# Side-chain chemistry at a minibinder interface with a DinB-like protein

## A mixed helical surface

A surface that mixes exposed hydrophobic side chains with arginines poses a double problem: a binder must cover the nonpolar patches while leaving the charges either solvated or paired. The target here, a DinB-like domain-containing protein from unclassified Chloroflexota, presented such a surface to a 90-residue minibinder. All structures and effects on binding were computed, and none was measured.

Target sequence: MNEVLGHLIESEKRGFFGRITRTIEQDRPIEEPWDQIAVARERRDCERMVMSLFMEWMGLRRRSLELVRSLTPGQLERACVHGKVGELRVKGLLHEWVHHDRNHTRQLLANVQARVWPHMANSQKFVGE

Starting binder: MSEEEREELLESYLEFSLSLIEIEVISPEFGEEGREYFLLRFQPRAERLRRLLERIREENDLDEEEREEFERFFDFAESLIAEVYDRYLR

This is the structural model for those sequences.
Amino acid sequence: MNEVLGHLIESEKRGFFGRITRTIEQDRPIEEPWDQIAVARERRDCERMVMSLFMEWMGLRRRSLELVRSLTPGQLERACVHGKVGELRVKGLLHEWVHHDRNHTRQLLANVQARVWPHMANSQKFVGE
Amino acid sequence: MSEEEREELLESYLEFSLSLIEIEVISPEFGEEGREYFLLRFQPRAERLRRLLERIREENDLDEEEREEFERFFDFAESLIAEVYDRYLR
Repeated sequence: MNEVLGHLIESEKRGFFGRITRTIEQDRPIEEPWDQIAVARERRDCERMVMSLFMEWMGLRRRSLELVRSLTPGQLERACVHGKVGELRVKGLLHEWVHHDRNHTRQLLANVQARVWPHMANSQKFVGE
Repeated sequence: MSEEEREELLESYLEFSLSLIEIEVISPEFGEEGREYFLLRFQPRAERLRRLLERIREENDLDEEEREEFERFFDFAESLIAEVYDRYLR
């Protein structure tokens, strides 16, 4: 759980919020991929309380939504240049953020349900997983 | 809070948080119909979160530090819900 939450936080912070902010402030900024493994190592999320990660994520999500609400049609069409992907428009970054968030939300919900599901597993043995 | 309550809160917030970004990012592409669709998805998640937070407040003997943290979270959630309703309800 902790490592997935940390990834969501850093992906939103670096890959979406930060990248969108730079793209609306600069003309076609060059964007480098960020090192997910090094960042995860620096964060040490497995050593943190899960509630602290939750609160960090809530604060970041509010700032991100405030940014999204402020975007104009002209800003949505602005682009950055990513070293590995090429041109990325703000509108495209927003769709990628939603897709990324949907995938990880599904993963986290499945982990929560599995903790409830194993308690009920004696009655569920014949269904499978 | 019990571990069970923490897991319920995580589940409820994840669904709520996802519905927030869906309504703010995706719904504008679908006009008035999109707004209505995503509001219908958002409202039950917001209601579930609010009721869960009210239950946790009422049923737990939180110490001072826990209560401060909990109330900040509750205020934050209420603020986000209000902002969505102000933007998407008349």

In the starting model, binder helix 1 ran from target F54 and W57 toward target L94 and V98. Helix 3 covered target M55 and M58 and offered polar groups to target R62 and R69. Each round edited the best design so far and was compared with it.

## The margins of the interface

In round 1, E69Q was predicted to be a neutral edit for binding. The glutamate on helix 3 had only grazed target M51, whereas the glutamine formed a hydrogen bond to target S52. A peripheral bond that competes with water may be worth little, and the edit was not kept.

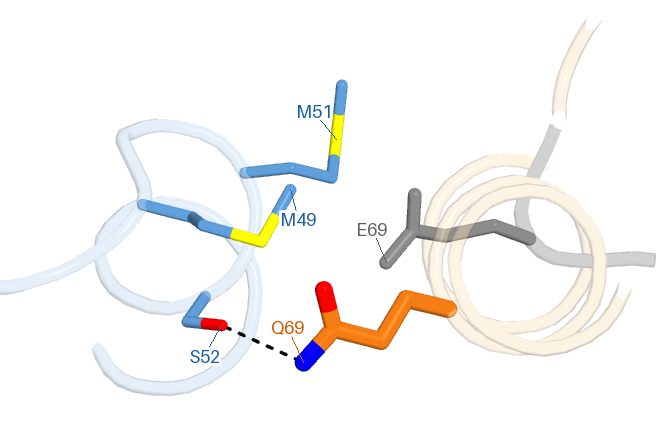
E69Q is shown near target M49, M51 and S52, with the old side chain gray, the new one orange and target residues blue. Here and below, any dashes link polar atoms that lie close in one sampled model; the text counts only contacts that most of the models share.

With E11D in round 2, predicted binding dropped. Both acids rested against target L109 from helix 1, so the contacts did not explain the loss. Aspartate is generally less favorable in a helix, which may have contributed.

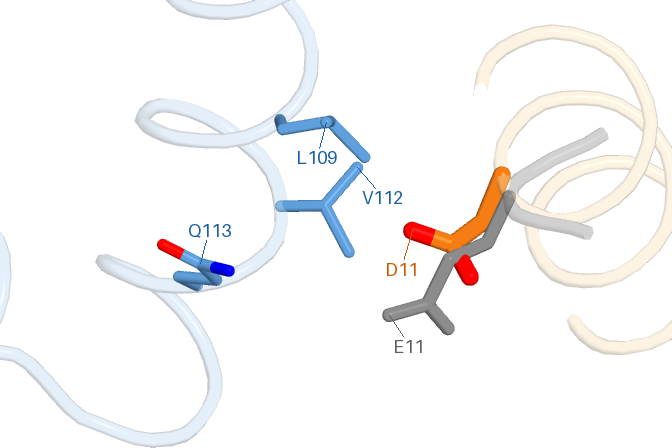
E11D is shown beside target L109, V112 and Q113.

Modelling P28V in round 3 suggested better binding. The proline, late in helix 1, had made no consistent contact, while the valine lay against target V68 and L76. Added hydrophobic burial was a plausible cause, as was the restored backbone amide hydrogen, although contacts also shifted along the helix. P28V was carried forward.

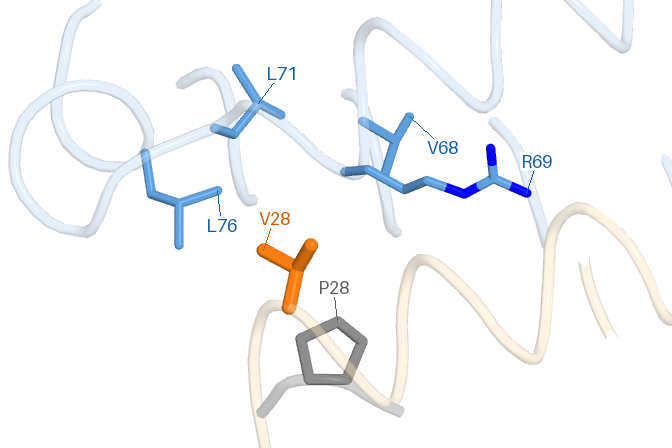
P28V is shown near target V68, R69, L71 and L76, with the old binder laid onto the new pose.

Round 4 turned to E29S, which made little difference to predicted binding. Serine preserved the glutamate's hydrogen bond to target H95, and binder F30 took up packing against that histidine. The negative charge therefore seemed dispensable, but the edit was not adopted.

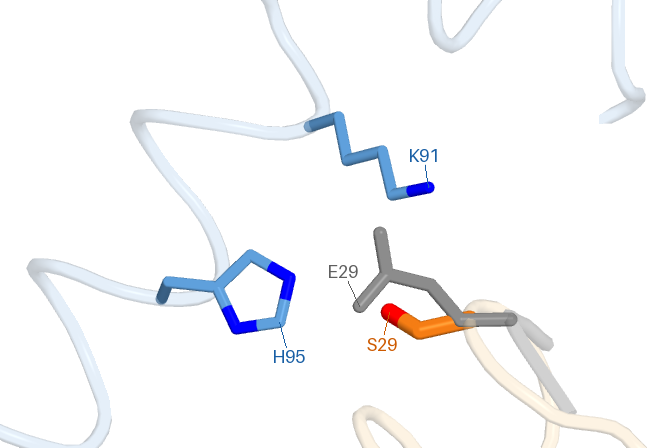
E29S is shown with target K91 and H95.

In round 5, V25F with E29S amounted to a large downgrade in predicted binding. The binder could no longer be placed reliably on the target. Because E29S alone had been tolerated, suspicion fell on V25F: the valine had fitted against target L94 and V98, where an aromatic ring probably lacked room.

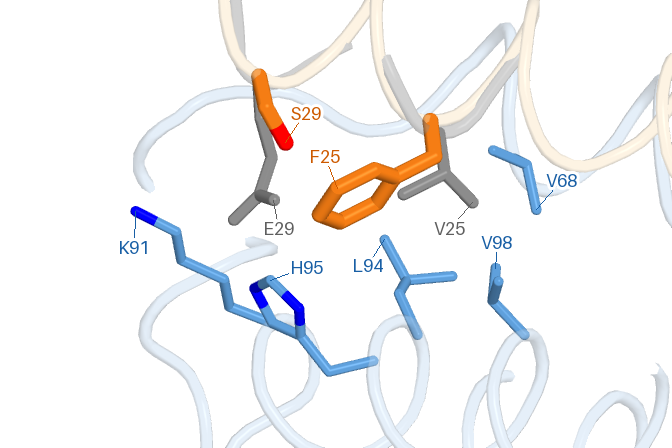
V25F and E29S are shown with target V68, K91, L94, H95 and V98.

## The aromatic patch and the ends of helix 1

Given L14I and E29Q in round 6, modelled binding fell. Isoleucine retained the leucine's contacts with target T105, L108 and L109 but exchanged target W57 for F54. Glutamine lost the hydrogen bond to target H95 and only brushed that region. Either the altered branching or the lost bond could have been responsible, and both edits were discarded.

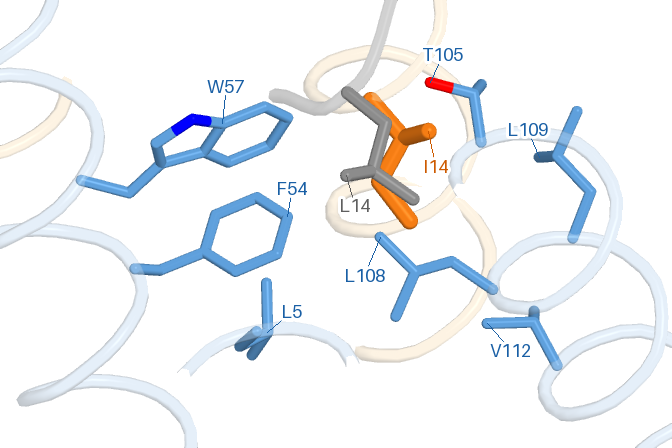
L14I is shown among target F54, W57, T105, L108 and L109.

The calculation for E7R and S17T in round 7 suggested essentially unchanged binding. Arginine, early in helix 1, stayed against target V112 but gave up the salt bridge to target R115. Threonine kept the backbone hydrogen bond with target R61 and replaced the serine's other bond to it with packing. The effects may have been small or may have cancelled, and neither edit was retained.

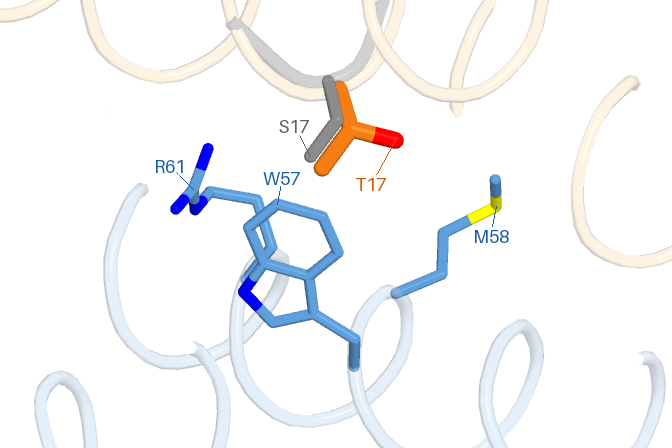
S17T is shown beside target W57, M58 and R61.

Round 8 concerned E29A, which hurt predicted binding. Alanine made a backbone hydrogen bond with target K91 but lost both the bond and the packing to target H95. Set beside the tolerated serine, this suggested that a small residue here needed some side-chain interaction to replace the glutamate's.

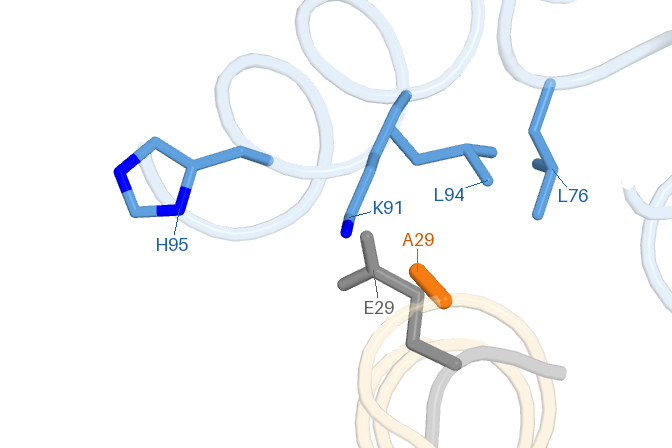
E29A is shown with target L76, K91, L94 and H95.

In round 9, S17F with F73W was a predicted step down in binding. Phenylalanine added contact with target M58 but lacked the hydroxyl that had bonded to target R61. On helix 3, tryptophan covered the same target residues as before: M51, F54, M55 and M58. Binder L9 and Y13 lost contacts in the patch formed by target F54 and W57, consistent with crowding, though neither edit was tested alone.

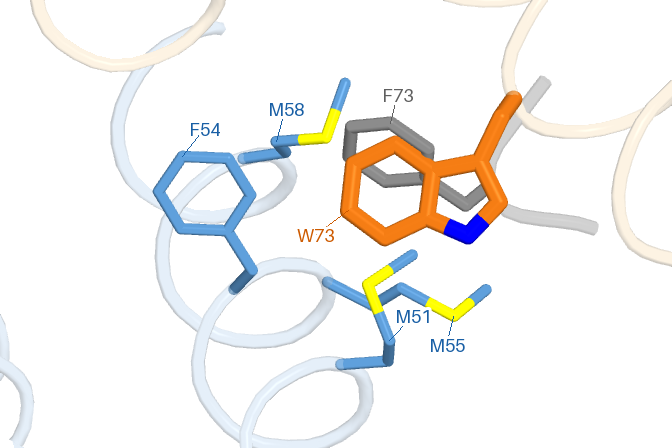
F73W is shown against target M51, F54, M55 and M58.

With E29M in round 10, predicted binding rose. Methionine gave up the hydrogen bond to target H95 and lay against target K91 and L94, while binder R6 and L9 gained contacts at the other end of the helix. A long, flexible, nonpolar chain can cover a leucine and the aliphatic stem of a lysine, which may explain why it compensated for the lost bond when alanine had not. E29M joined P28V in the best design so far.

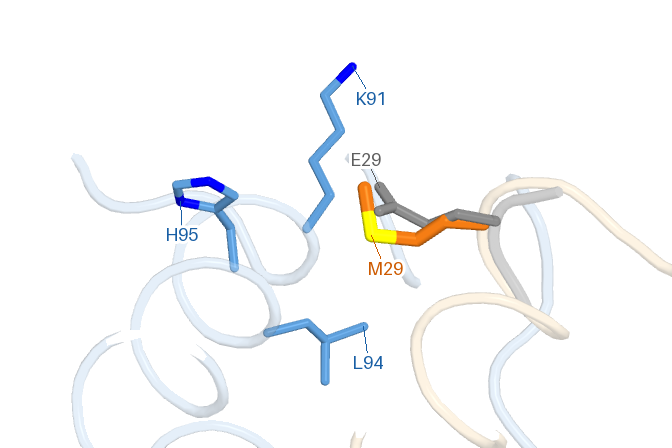
E29M is shown near target K91, L94 and H95.

## The surroundings of target R62 and the face of helix 1

Modelling F76T and L80W in round 11 pointed to poorer binding. The phenylalanine on helix 3 had spanned target M55, M58, G59 and R62, of which threonine reached only M58. Tryptophan extended the leucine's contacts to target R61 and L65, but binder A77 lost its contact with target M58. Redistributing bulk apparently spoiled the fit, although the two effects could not be separated.

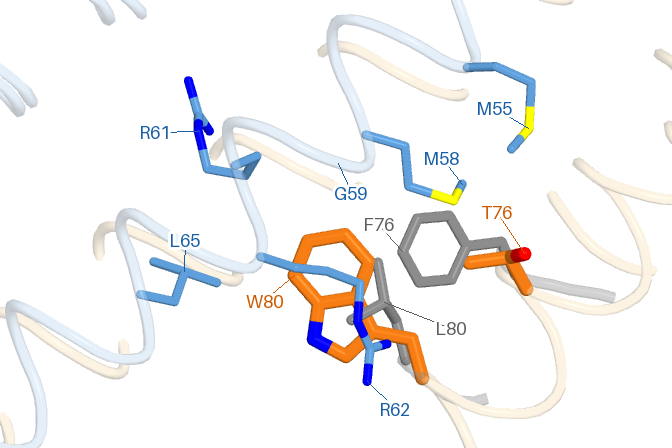
F76T and L80W are shown with target M55, M58, R61, R62 and L65.

Round 12 brought E7M, which greatly weakened predicted binding. Methionine kept the glutamate's contact with target M1 and added target V112 and R115, while binder R6 lost its contacts with target M1 and V50. Removing an acid near target R115 may have mattered, but round 7 had done so without a net penalty. The contacts did not account for so large a loss.

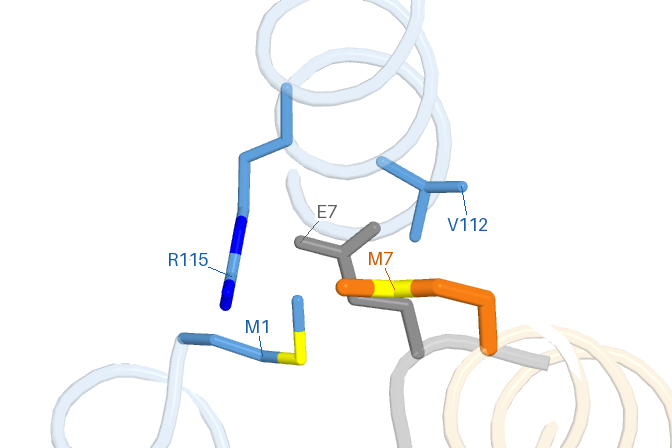
E7M is shown beside target M1, V112 and R115.

In round 13, I21L with F76E was an upgrade to predicted binding. Midway along helix 1, isoleucine had touched target R61, L65 and W97, whereas leucine settled against target W97 and V98. Glutamate preserved the phenylalanine's contacts with target M55 and M58 and added a salt bridge to target R62, although binder E83 lost its bridge to target R69.

Glutamate plausibly suited this boundary because its methylene groups could meet the methionines while its carboxylate paired with the arginine. Leucine, for its part, favors helices more than isoleucine does. Neither edit could be credited alone, and both were carried forward.

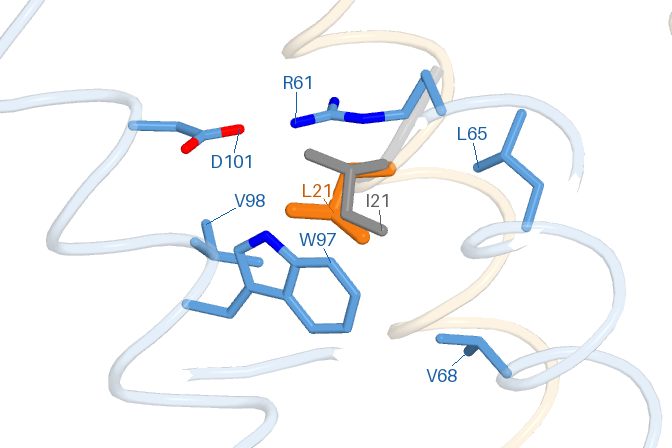
I21L is shown among target R61, L65, W97 and V98.

Given V28F and S79E in round 14, computed binding declined. Phenylalanine touched target L71, as the valine by then did, so its extra bulk found no new partner. On helix 3, glutamate turned the serine's hydrogen bond with target R62 into a salt bridge. That arginine was already paired with binder E76 and E83, so either crowded negative charge or the larger ring might have caused the loss.

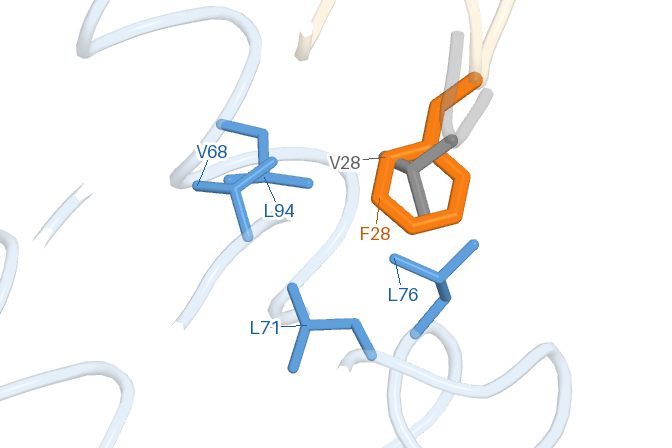
V28F is shown near target V68, L71, L76 and L94.

## The rim near target M49 and the flank of helix 3

In round 15, E7R with E66D was a severe setback for predicted binding, and no dependable arrangement of the complex emerged. Binder E7 had rested against target M1 and W117 and hydrogen-bonded to the latter, while binder E66 had touched target M49. E7R had been tolerated alongside S17T in an earlier design, so the cause could have been its changed surroundings, the shorter aspartate in helix 3, or both.

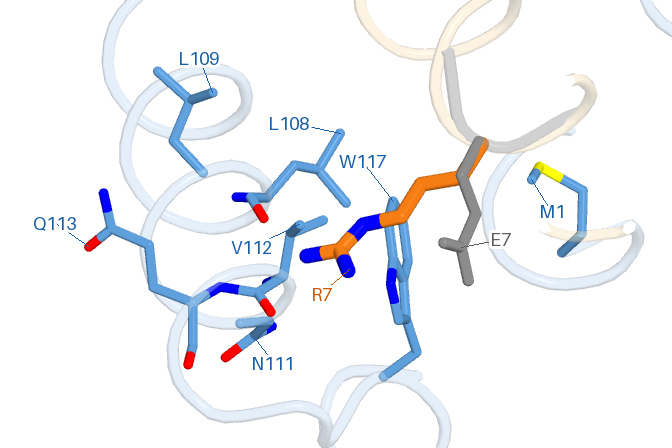
E7R is shown near target M1, V112 and W117, with the variant laid onto the earlier design's pose.

Round 16 examined E65Q, which left predicted binding about where it was. Acid and amide both lay against target M49, suggesting that this contact early in helix 3 did not depend on charge. The glutamate was retained.

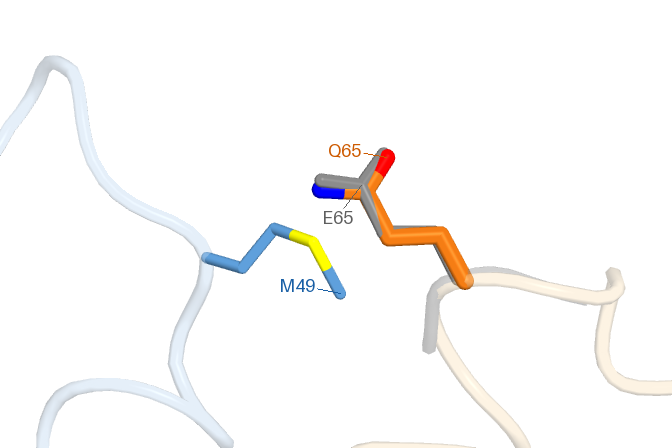
E65Q is shown next to target M49.

In round 17, L80Q was computed to be roughly neutral for binding. Leucine had packed against target M58 and R62, which glutamine only skimmed. Elsewhere, binder L21 gained contact with target L65, and binder S17 lost a hydrogen bond to target R61. Close packing at position 80 appeared dispensable in this design, but the edit offered no gain and was set aside.

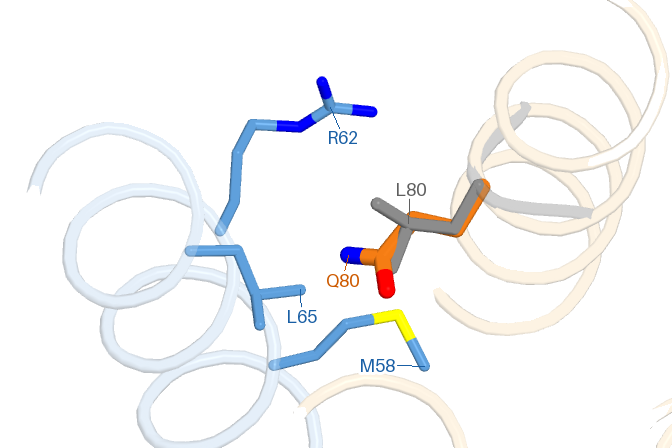
L80Q is shown with target M58, R62 and L65.

## The interface as a whole

The best design overall came from round 13 and carried I21L, P28V, E29M and F76E. It was predicted to bind far better than the starting design, and its interface was modelled with confidence.

Final binder: MSEEEREELLESYLEFSLSLLEIEVISVMFGEEGREYFLLRFQPRAERLRRLLERIREENDLDEEEREEFERFFDEAESLIAEVYDRYLR

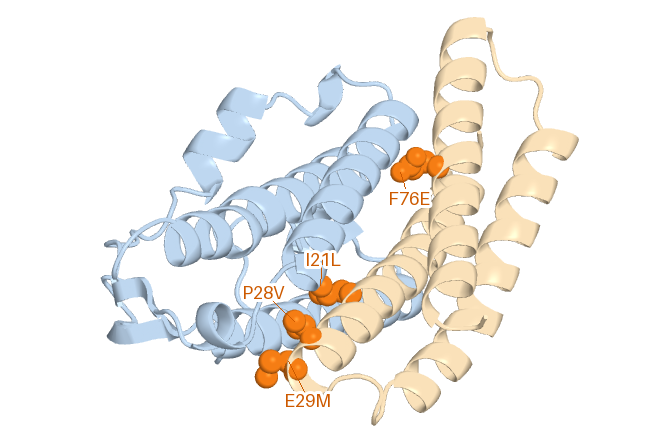
The whole final complex is shown with the target pale blue, the binder pale orange and the side chains that differ from the start as orange spheres.

The predictions favored a continuous nonpolar face bordered by partners for the target's arginines. Binder L10, Y13, L14 and F73 covered the patch around target F54, W57 and M58, while binder L21 and V25 met target L94, W97 and V98. The clearest single gains came from extending this face along helix 1, with a compact valine at position 28 and a flexible methionine at 29. Along the border, binder S17 bonded to target R61, binder E22 paired with target R102, and binder E24 with target R69. Binder E76, S79 and E83 surrounded target R62.

The predictions disfavored every variant that introduced a larger aromatic residue, at binder position 17, 25, 28, 73 or 80, though each carried a second edit. They also argued against methionine at 7, aspartate at 11 and alanine at 29, whereas positions 65, 69 and 80 tolerated glutamine. On this evidence, the target is expected to prefer moderately sized aliphatic side chains where its hydrophobic surface is still uncovered, and glutamates within reach of its arginines, with no added bulk where the helices already meet.